Reading a minibinder's interface, one swap at a time

The starting design is a 69-residue minibinder set against a DUF1440 domain-containing protein from Nitrolancea hollandica.

Target sequence: MAECDPGSLAAWIAGEDDMQRDIKAGIDGAIGGAAGTVLMSLVMLGAKKAGLMGQLPPKRITEAALEATGEAQVSTETVDALTVIAHFGYGIGAGTLFGVAVRRVRPSLDRGFLGALYGTLIWFVSYKGWVPALGIMPPPERDRPYRPESMLVAHWVYGWTLGKVLAWRSSHARRWLRG

Starting binder: MSPEQRERRERLIQRIRDNGGDPLDPEALRLFDEYVDEPGEMPFMVRLAVDPDDPDFDAQDAIAYLEAA

Predicted complex (target, then binder):
């Protein structure tokens, strides 16, 4: 007869505490992702105003998705609204994933730097990967001047912001628990 | 892509470069009309990038899409 009881009260309570920390990390990542998306959007719009961008990549992605689903005849206002929704949805979703991953891995690196690396990875997978593979935009090697670099900087801003918000949210919570 | 389509594309690209990126230049409009003469043959994303009526038209964006087509 086994002496261990995996359903013991102590094990069950420990499992609930871990789930609550994952949920908080996901919420903190969502908050950081939203803030990061706002700041990267300002970088993108500034780059467009400075003549370093053409059409914004999130809009091109939305237009391609609408064509693929047969909705190509929607108004410009509808395209712009869907672009904002998808852009923020993507940024919040990616931020949630990062928040949970950072909680589980517990890396020692500065969260802002780690966030910037995450943003670089997202940029690489998107702009060297599925975006040109689906015919949405030219690959970065053949894209218009400065757009790929401007988007990389925007992703650094997104990721650094995401990481710093996570660090701020974590240290604030720890001070209350300690005190 | 046929040789005729390739030549039409190259003439449009060259005109956009030569006129400083003005999509409303009469020769650019004529070359655009010649290029889109068969609408089913231009990819959707290229058509969006070269639209002369887009208030956000960008010559380098248009050239990049045309060259990738």
């Amino acid at each position: 007869m086994a002496e261990c009881d995996p359903g013991s009260l102590a094990a069950w309570i420990a499992g609930e505490d871990d789930m609550q920390r994952d949920i908080k990390a996901g919420i903190d990542g969502a908050i950081g992702g939203a803030a990061g998306t706002v700041l990267m959007s300002l970088v993108m719009l500034g780059a467009k105003k400075a003549g370093l961008m053409g059409q914004l990549p999130p809009k091109r992605i939305t237009e391609a998705a609408l064509e693929a689903t047969g909705e190509a005849q929607v108004s410009t206002e509808t395209v712009d609204a869907l672009t904002v929704i998808a852009h923020f949805g993507y940024g919040i979703g990616a931020g949630t994933l990062f928040g949970v991953a950072v909680r589980r891995v517990r890396p020692s690196l500065d969260r802002g730097f780690l966030g910037a690396l995450y943003g670089t990875l997202i940029w690489f997978v998107s702009y060297k990967g599925w975006v040109p593979a689906l015919g949405i935009m030219p690959p970065p090697e053949r894209d218009r001047p400065y757009r790929p670099e401007s988007m990389l900087v925007a992703h650094w801003v997104y990721g650094w912001t995401l990481g710093k918000v996570l660090a701020w949210r974590s240290s604030h919570a720890r001070r209350w628990l300690r005190g | 892509m046929s040789p005729e389509q390739r030549e039409r594309r190259e003439r449009l690209i060259q005109r956009i470069r030569d006129n400083g990126g003005d999509p409303l230049d009469p020769e650019a409009l004529r070359l655009f009309d010649e290029y889109v003469d068969e609408p089913g043959e231009m990819p959707f994303m290229v058509r969006l990038a070269v639209d002369p009526d887009d208030p956000d038209f960008d010559a380098q964006d248009a050239i990049a899409y045309l060259e990738a087509a």

All structures and binding effects described here are computed, and none has been measured. The binder meets the target through its third and fourth helices and the loop between them. From helix 3, Phe44, Met45 and Leu48 rest on the target's helical Arg60, Glu63, Ala64 and Glu67. The loop's Asp56 and Asp58 pair with target Lys48 and Arg144. From helix 4, Asp61 pairs with target Arg147, while Tyr65 lies against the target loop running from Ile136 to Pro138. Each step alters the current lead, the best design so far, and swaps are always numbered on the binder.

Does A64E strengthen the binder's predicted hold on the target? No, it is predicted to weaken greatly. The binder's Ala64, in helix 4, packs against target Asp143, and with glutamate there no reliable pose emerges. A longer, negative side chain beside an aspartate probably brings both crowding and repulsion.

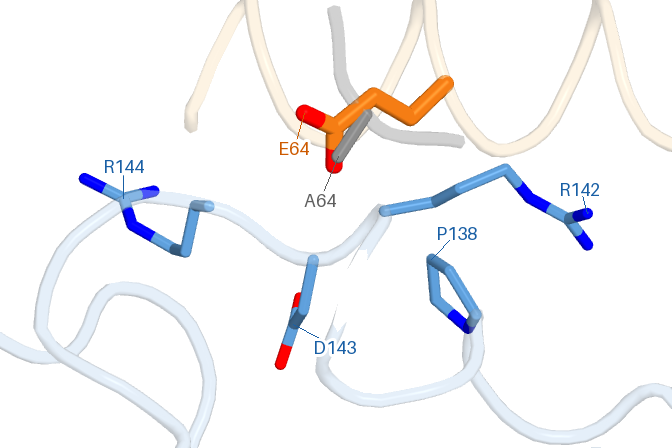
A64E near target Pro138, Arg142, Asp143 and Arg144, with the old side chain gray, the new one orange and target residues blue. Here and below, any dashes link polar atoms that lie close in one sampled model; a bond that most other predictions lack is treated as absent in the text.

Suppose D58Q is introduced: what happens to binding? It is expected to fall sharply. In the binder's loop, Asp58 touches target Gly54 and forms a salt bridge with Arg144. Glutamine is polar but uncharged, and the variant cannot be placed with confidence, which suggests that the charge pairing matters.

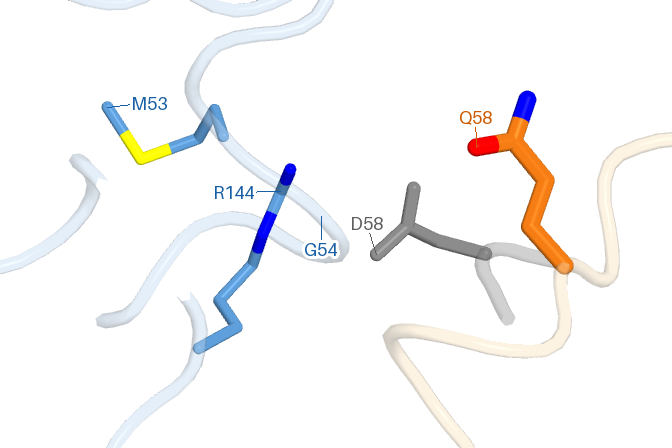
D58Q laid onto the earlier design's pose, with target Met53, Gly54 and Arg144.

Is the effect of M45K on predicted affinity positive, negative or null? Strongly negative. Met45 in helix 3 packs on target Arg60 and Ala64. Lysine instead lies against Gly135 and Ile136, with a backbone hydrogen bond to Arg60, and binder Asp54 ends up near the like-charged target Glu63. A positive charge may be unwelcome so close to Arg60 and a nonpolar stretch of loop.

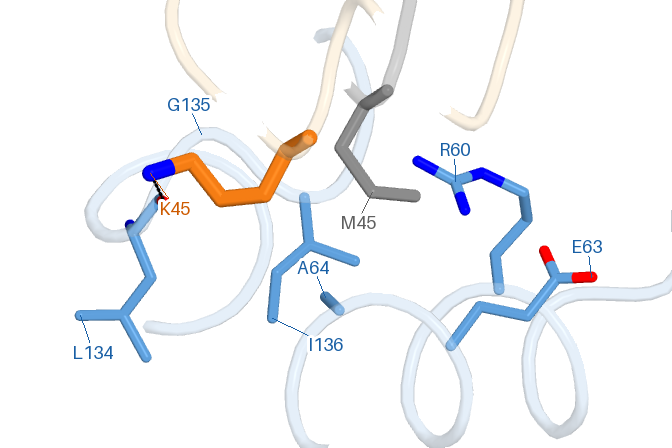
M45K with target Arg60, Glu63, Ala64, Gly135 and Ile136.

Were the binder to carry F44R, how would it fare against the current lead? Likely worse. Phe44 in helix 3 packs on target Glu67 and Ala72. Arginine touches target Ala64, forms a salt bridge with Glu67 and hydrogen-bonds to the Leu134 backbone. The pose shifts, bringing binder Met45 to target Gly135 and Pro138, and binder Arg47 to Glu67. These gains apparently do not repay the loss of the aromatic ring.

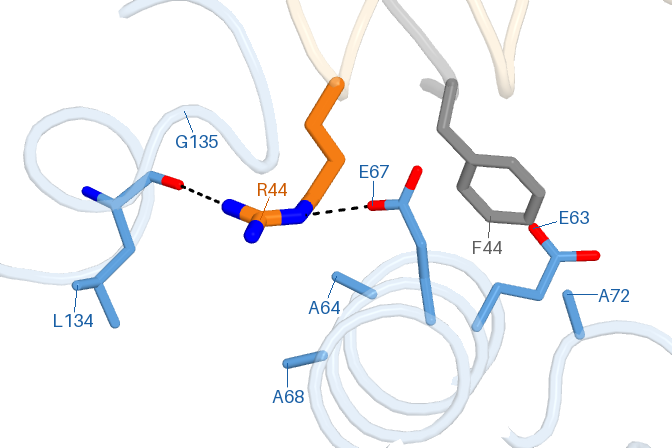
F44R with target Ala64, Glu67, Ala72 and Leu134.

Does the F44K variant improve binding? No, it is a predicted regression. Lysine still packs on target Glu67 but forms no salt bridge and loses Ala72. Binder Asp61 gains contact with target Gln55, while binder Asp54 approaches Glu63. A nearby glutamate, it seems, is not reason enough to put a positive charge here.

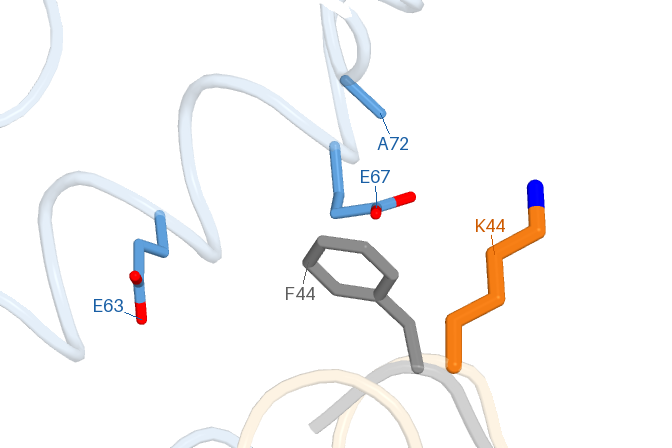
F44K with target Glu63, Glu67 and Ala72.

After M45A, how well does this binder bind? Probably less well than before. Alanine has a backbone hydrogen bond to target Arg60 but gives up methionine's packing on Arg60 and Ala64. A lone methyl group presumably leaves too much of that surface uncovered.

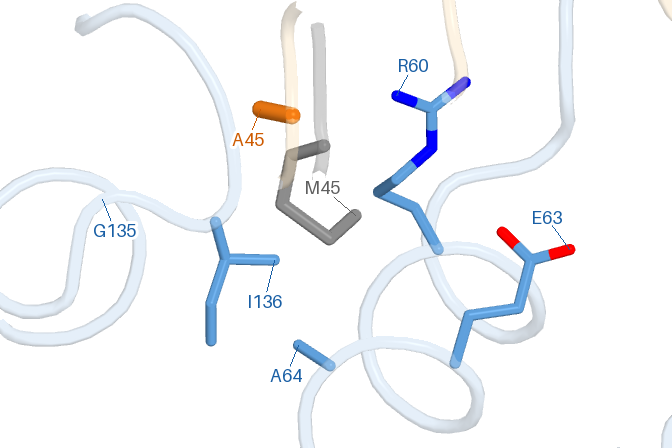
M45A with target Arg60, Glu63 and Ala64.

Does Y65T tighten the binder's modelled grip? No, the grip gets weaker. Tyr65 in helix 4 hydrogen-bonds to target Arg60 and the Ile136 backbone, and packs on Met137 and Pro138. Threonine only grazes Arg60 and Pro138. The pose shifts and binder Phe44 and Met45 pick up contacts, but threonine, despite its hydroxyl, appears too short to do tyrosine's job.

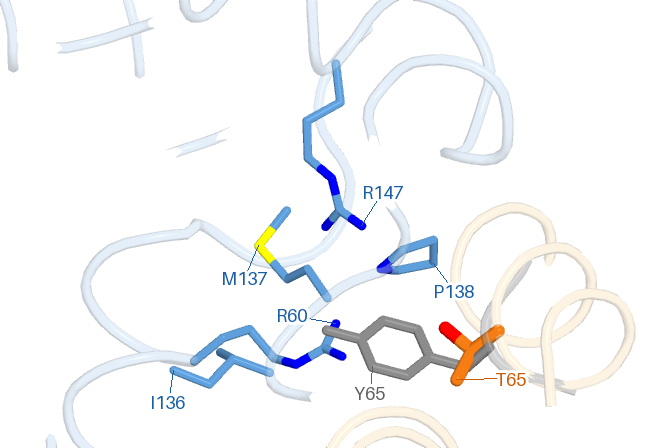
Y65T with target Arg60, Ile136, Met137 and Pro138.

If A49Q is introduced, what happens to binding? The prediction is a steep drop. Ala49, in the binder's loop just past helix 3, only brushes target Arg60, yet the glutamine variant has no dependable pose. So faint a contact does not explain the result, though room may be limited there.

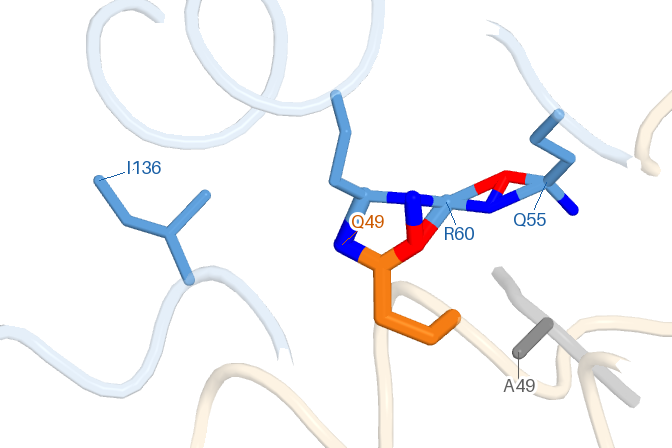
A49Q with target Gln55, Arg60 and Ile136.

Is the computed effect of M45Y on affinity positive, negative or null? Positive, and this variant becomes the current lead. The pose shifts, and where methionine lay on target Arg60 and Ala64, tyrosine spreads along Gly135, Ile136, Met137 and Pro138, with a backbone-to-backbone hydrogen bond to Gly135. Binder Phe44 also bonds to the Gly135 backbone and gains packing on target Ala64 and Ile136, although binder Tyr65 loses Met137. The benefit plausibly comes from this closer seating against the target loop.

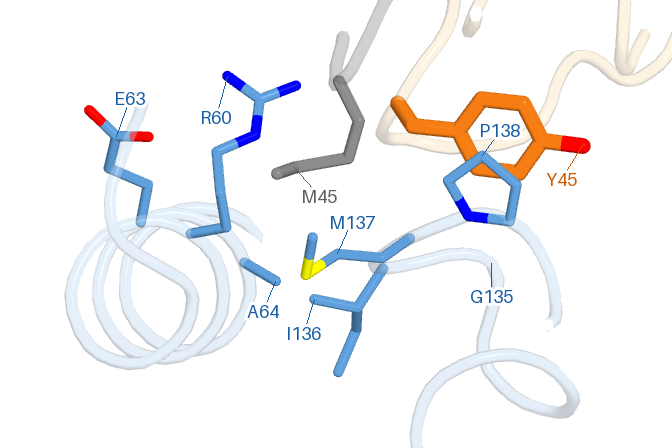
M45Y with target Arg60, Ala64 and the loop from Gly135 to Pro138.

With D58L added, how would the binder compare with the current lead? Likely far worse. Leucine cannot reproduce the aspartate's salt bridge to target Arg144, and no convincing pose is found. Since polar and greasy replacements both fare badly, the negative charge is probably what counts.

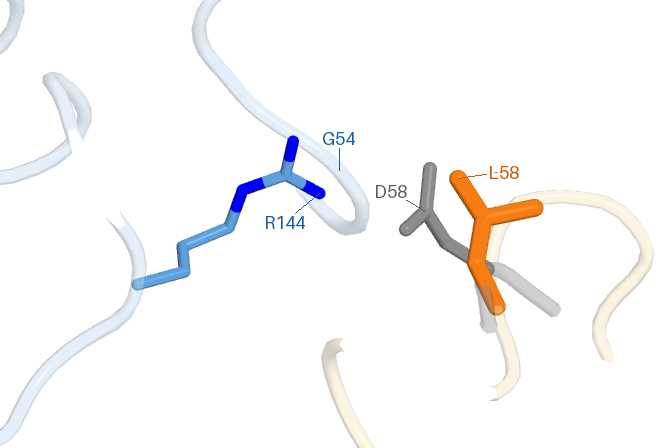
D58L with target Gly54 and Arg144.

Does the Y45Q variant represent an improvement? No, it is modelled as a large regression. Tyrosine covers the target loop from Gly135 to Pro138, whereas glutamine leaves the binder's placement uncertain. A flexible amide seems a poor substitute for that broad side chain.

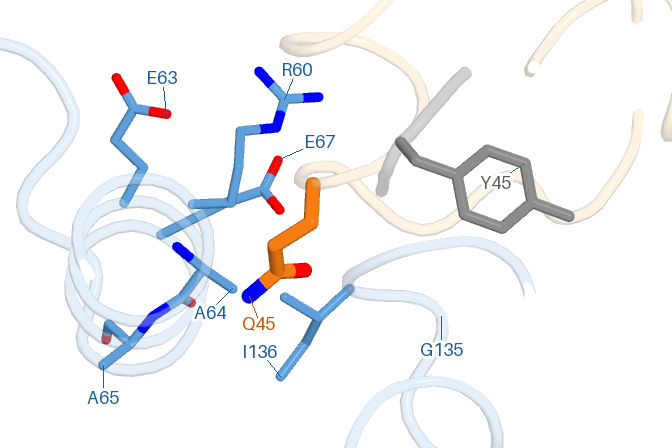
Y45Q laid onto the earlier design's pose, with target Arg60, Ala64, Gly135 and Ile136.

After D61E, how well does the binder bind? Probably much less well than before. In the current lead, Asp61 of helix 4 touches target Gly54, hydrogen-bonds to the Gln55 backbone and pairs with Arg144 and Arg147. Glutamate keeps the Gln55 and Arg147 links but trades the Arg144 salt bridge for one with Arg60. Binder Phe44 loses its hold on Gly135 and Ile136, and binder Asp54 its hydrogen bond to Gln55. The charge is unchanged, so the extra length likely unsettles the fit.

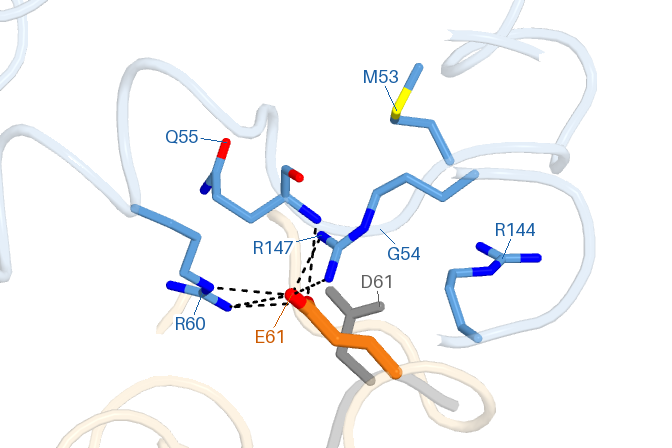
D61E with target Gly54, Gln55, Arg60, Arg144 and Arg147.

Does L48R strengthen the predicted hold on the target? Yes, and it joins M45Y in the current lead. By this step, Leu48 in helix 3 makes only glancing contact with target Arg60. Arginine reaches Glu67 and forms a salt bridge. Unlike F44R, this swap adds a charge pair while sacrificing little packing, which may explain the difference.

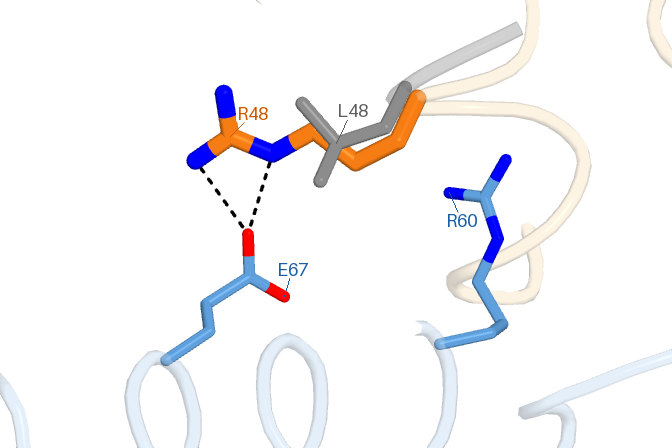
L48R with target Arg60 and Glu67.

Suppose Y45F is introduced: what happens to binding? It is predicted to decrease greatly. Phenylalanine keeps tyrosine's packing from target Gly135 to Pro138 and its backbone bond to Gly135. Elsewhere, binder Arg48 switches from target Glu67 to Glu63, and binder Asp54 loses its bond to Gln55. Only a hydroxyl is removed, and the local contacts do not explain so large a loss.

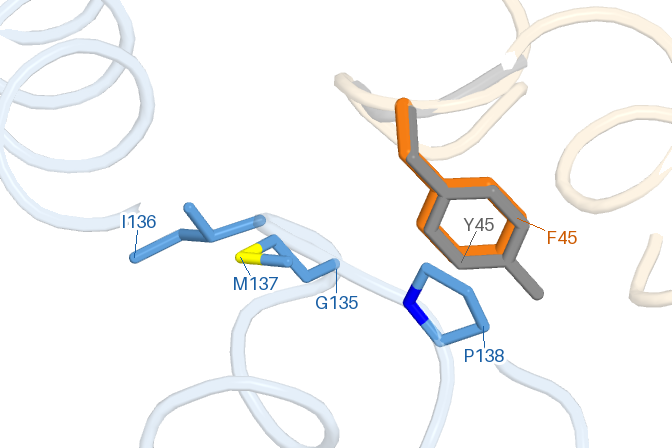
Y45F with target Gly135, Ile136, Met137 and Pro138.

Is the effect of F44M on expected affinity positive, negative or null? Strongly negative. Phe44 now packs on target Arg60, Glu63, Ala64, Glu67 and Ile136. Methionine retains just Ala64, Glu67 and the backbone bond to Gly135. Binder Arg48 gains a salt bridge with Glu63 but comes close to the positive Arg60. Being nonpolar is apparently insufficient without the ring's breadth.

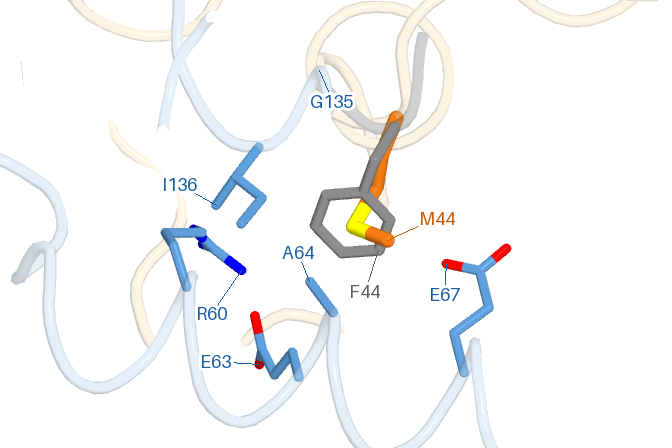
F44M with target Arg60, Glu63, Ala64, Glu67, Gly135 and Ile136.

The best design overall carries M45Y and L48R. It is predicted to bind far better than the start, with a confidently modelled interface.

Final binder: MSPEQRERRERLIQRIRDNGGDPLDPEALRLFDEYVDEPGEMPFYVRRAVDPDDPDFDAQDAIAYLEAA

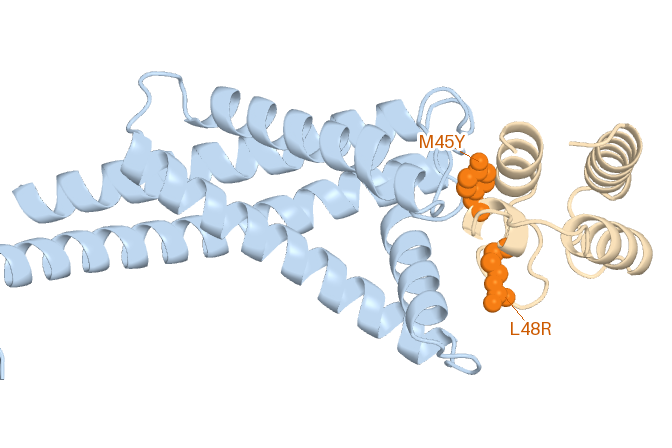
The whole final complex, with the target pale blue, the binder pale orange and the side chains changed by M45Y and L48R as orange spheres.

For this target, the predictions favor an aromatic core with well-placed charges around it. On the binder, Phe44 spans the target's helix and Ile136, Tyr45 covers the loop from Gly135 to Pro138, and Tyr65 meets Pro138 and Arg147. Position 45 prefers tyrosine even to phenylalanine. Arginine at 48 joins binder Arg47 in pairing with target Glu67, while aspartates at 58 and 61 suit target Arg144 and Arg147. The predictions argue against replacing the aromatics with smaller, flexible or charged side chains, neutralizing Asp58, lengthening Asp61, or exchanging the binder's small Ala49 and Ala64 for glutamine and glutamate respectively.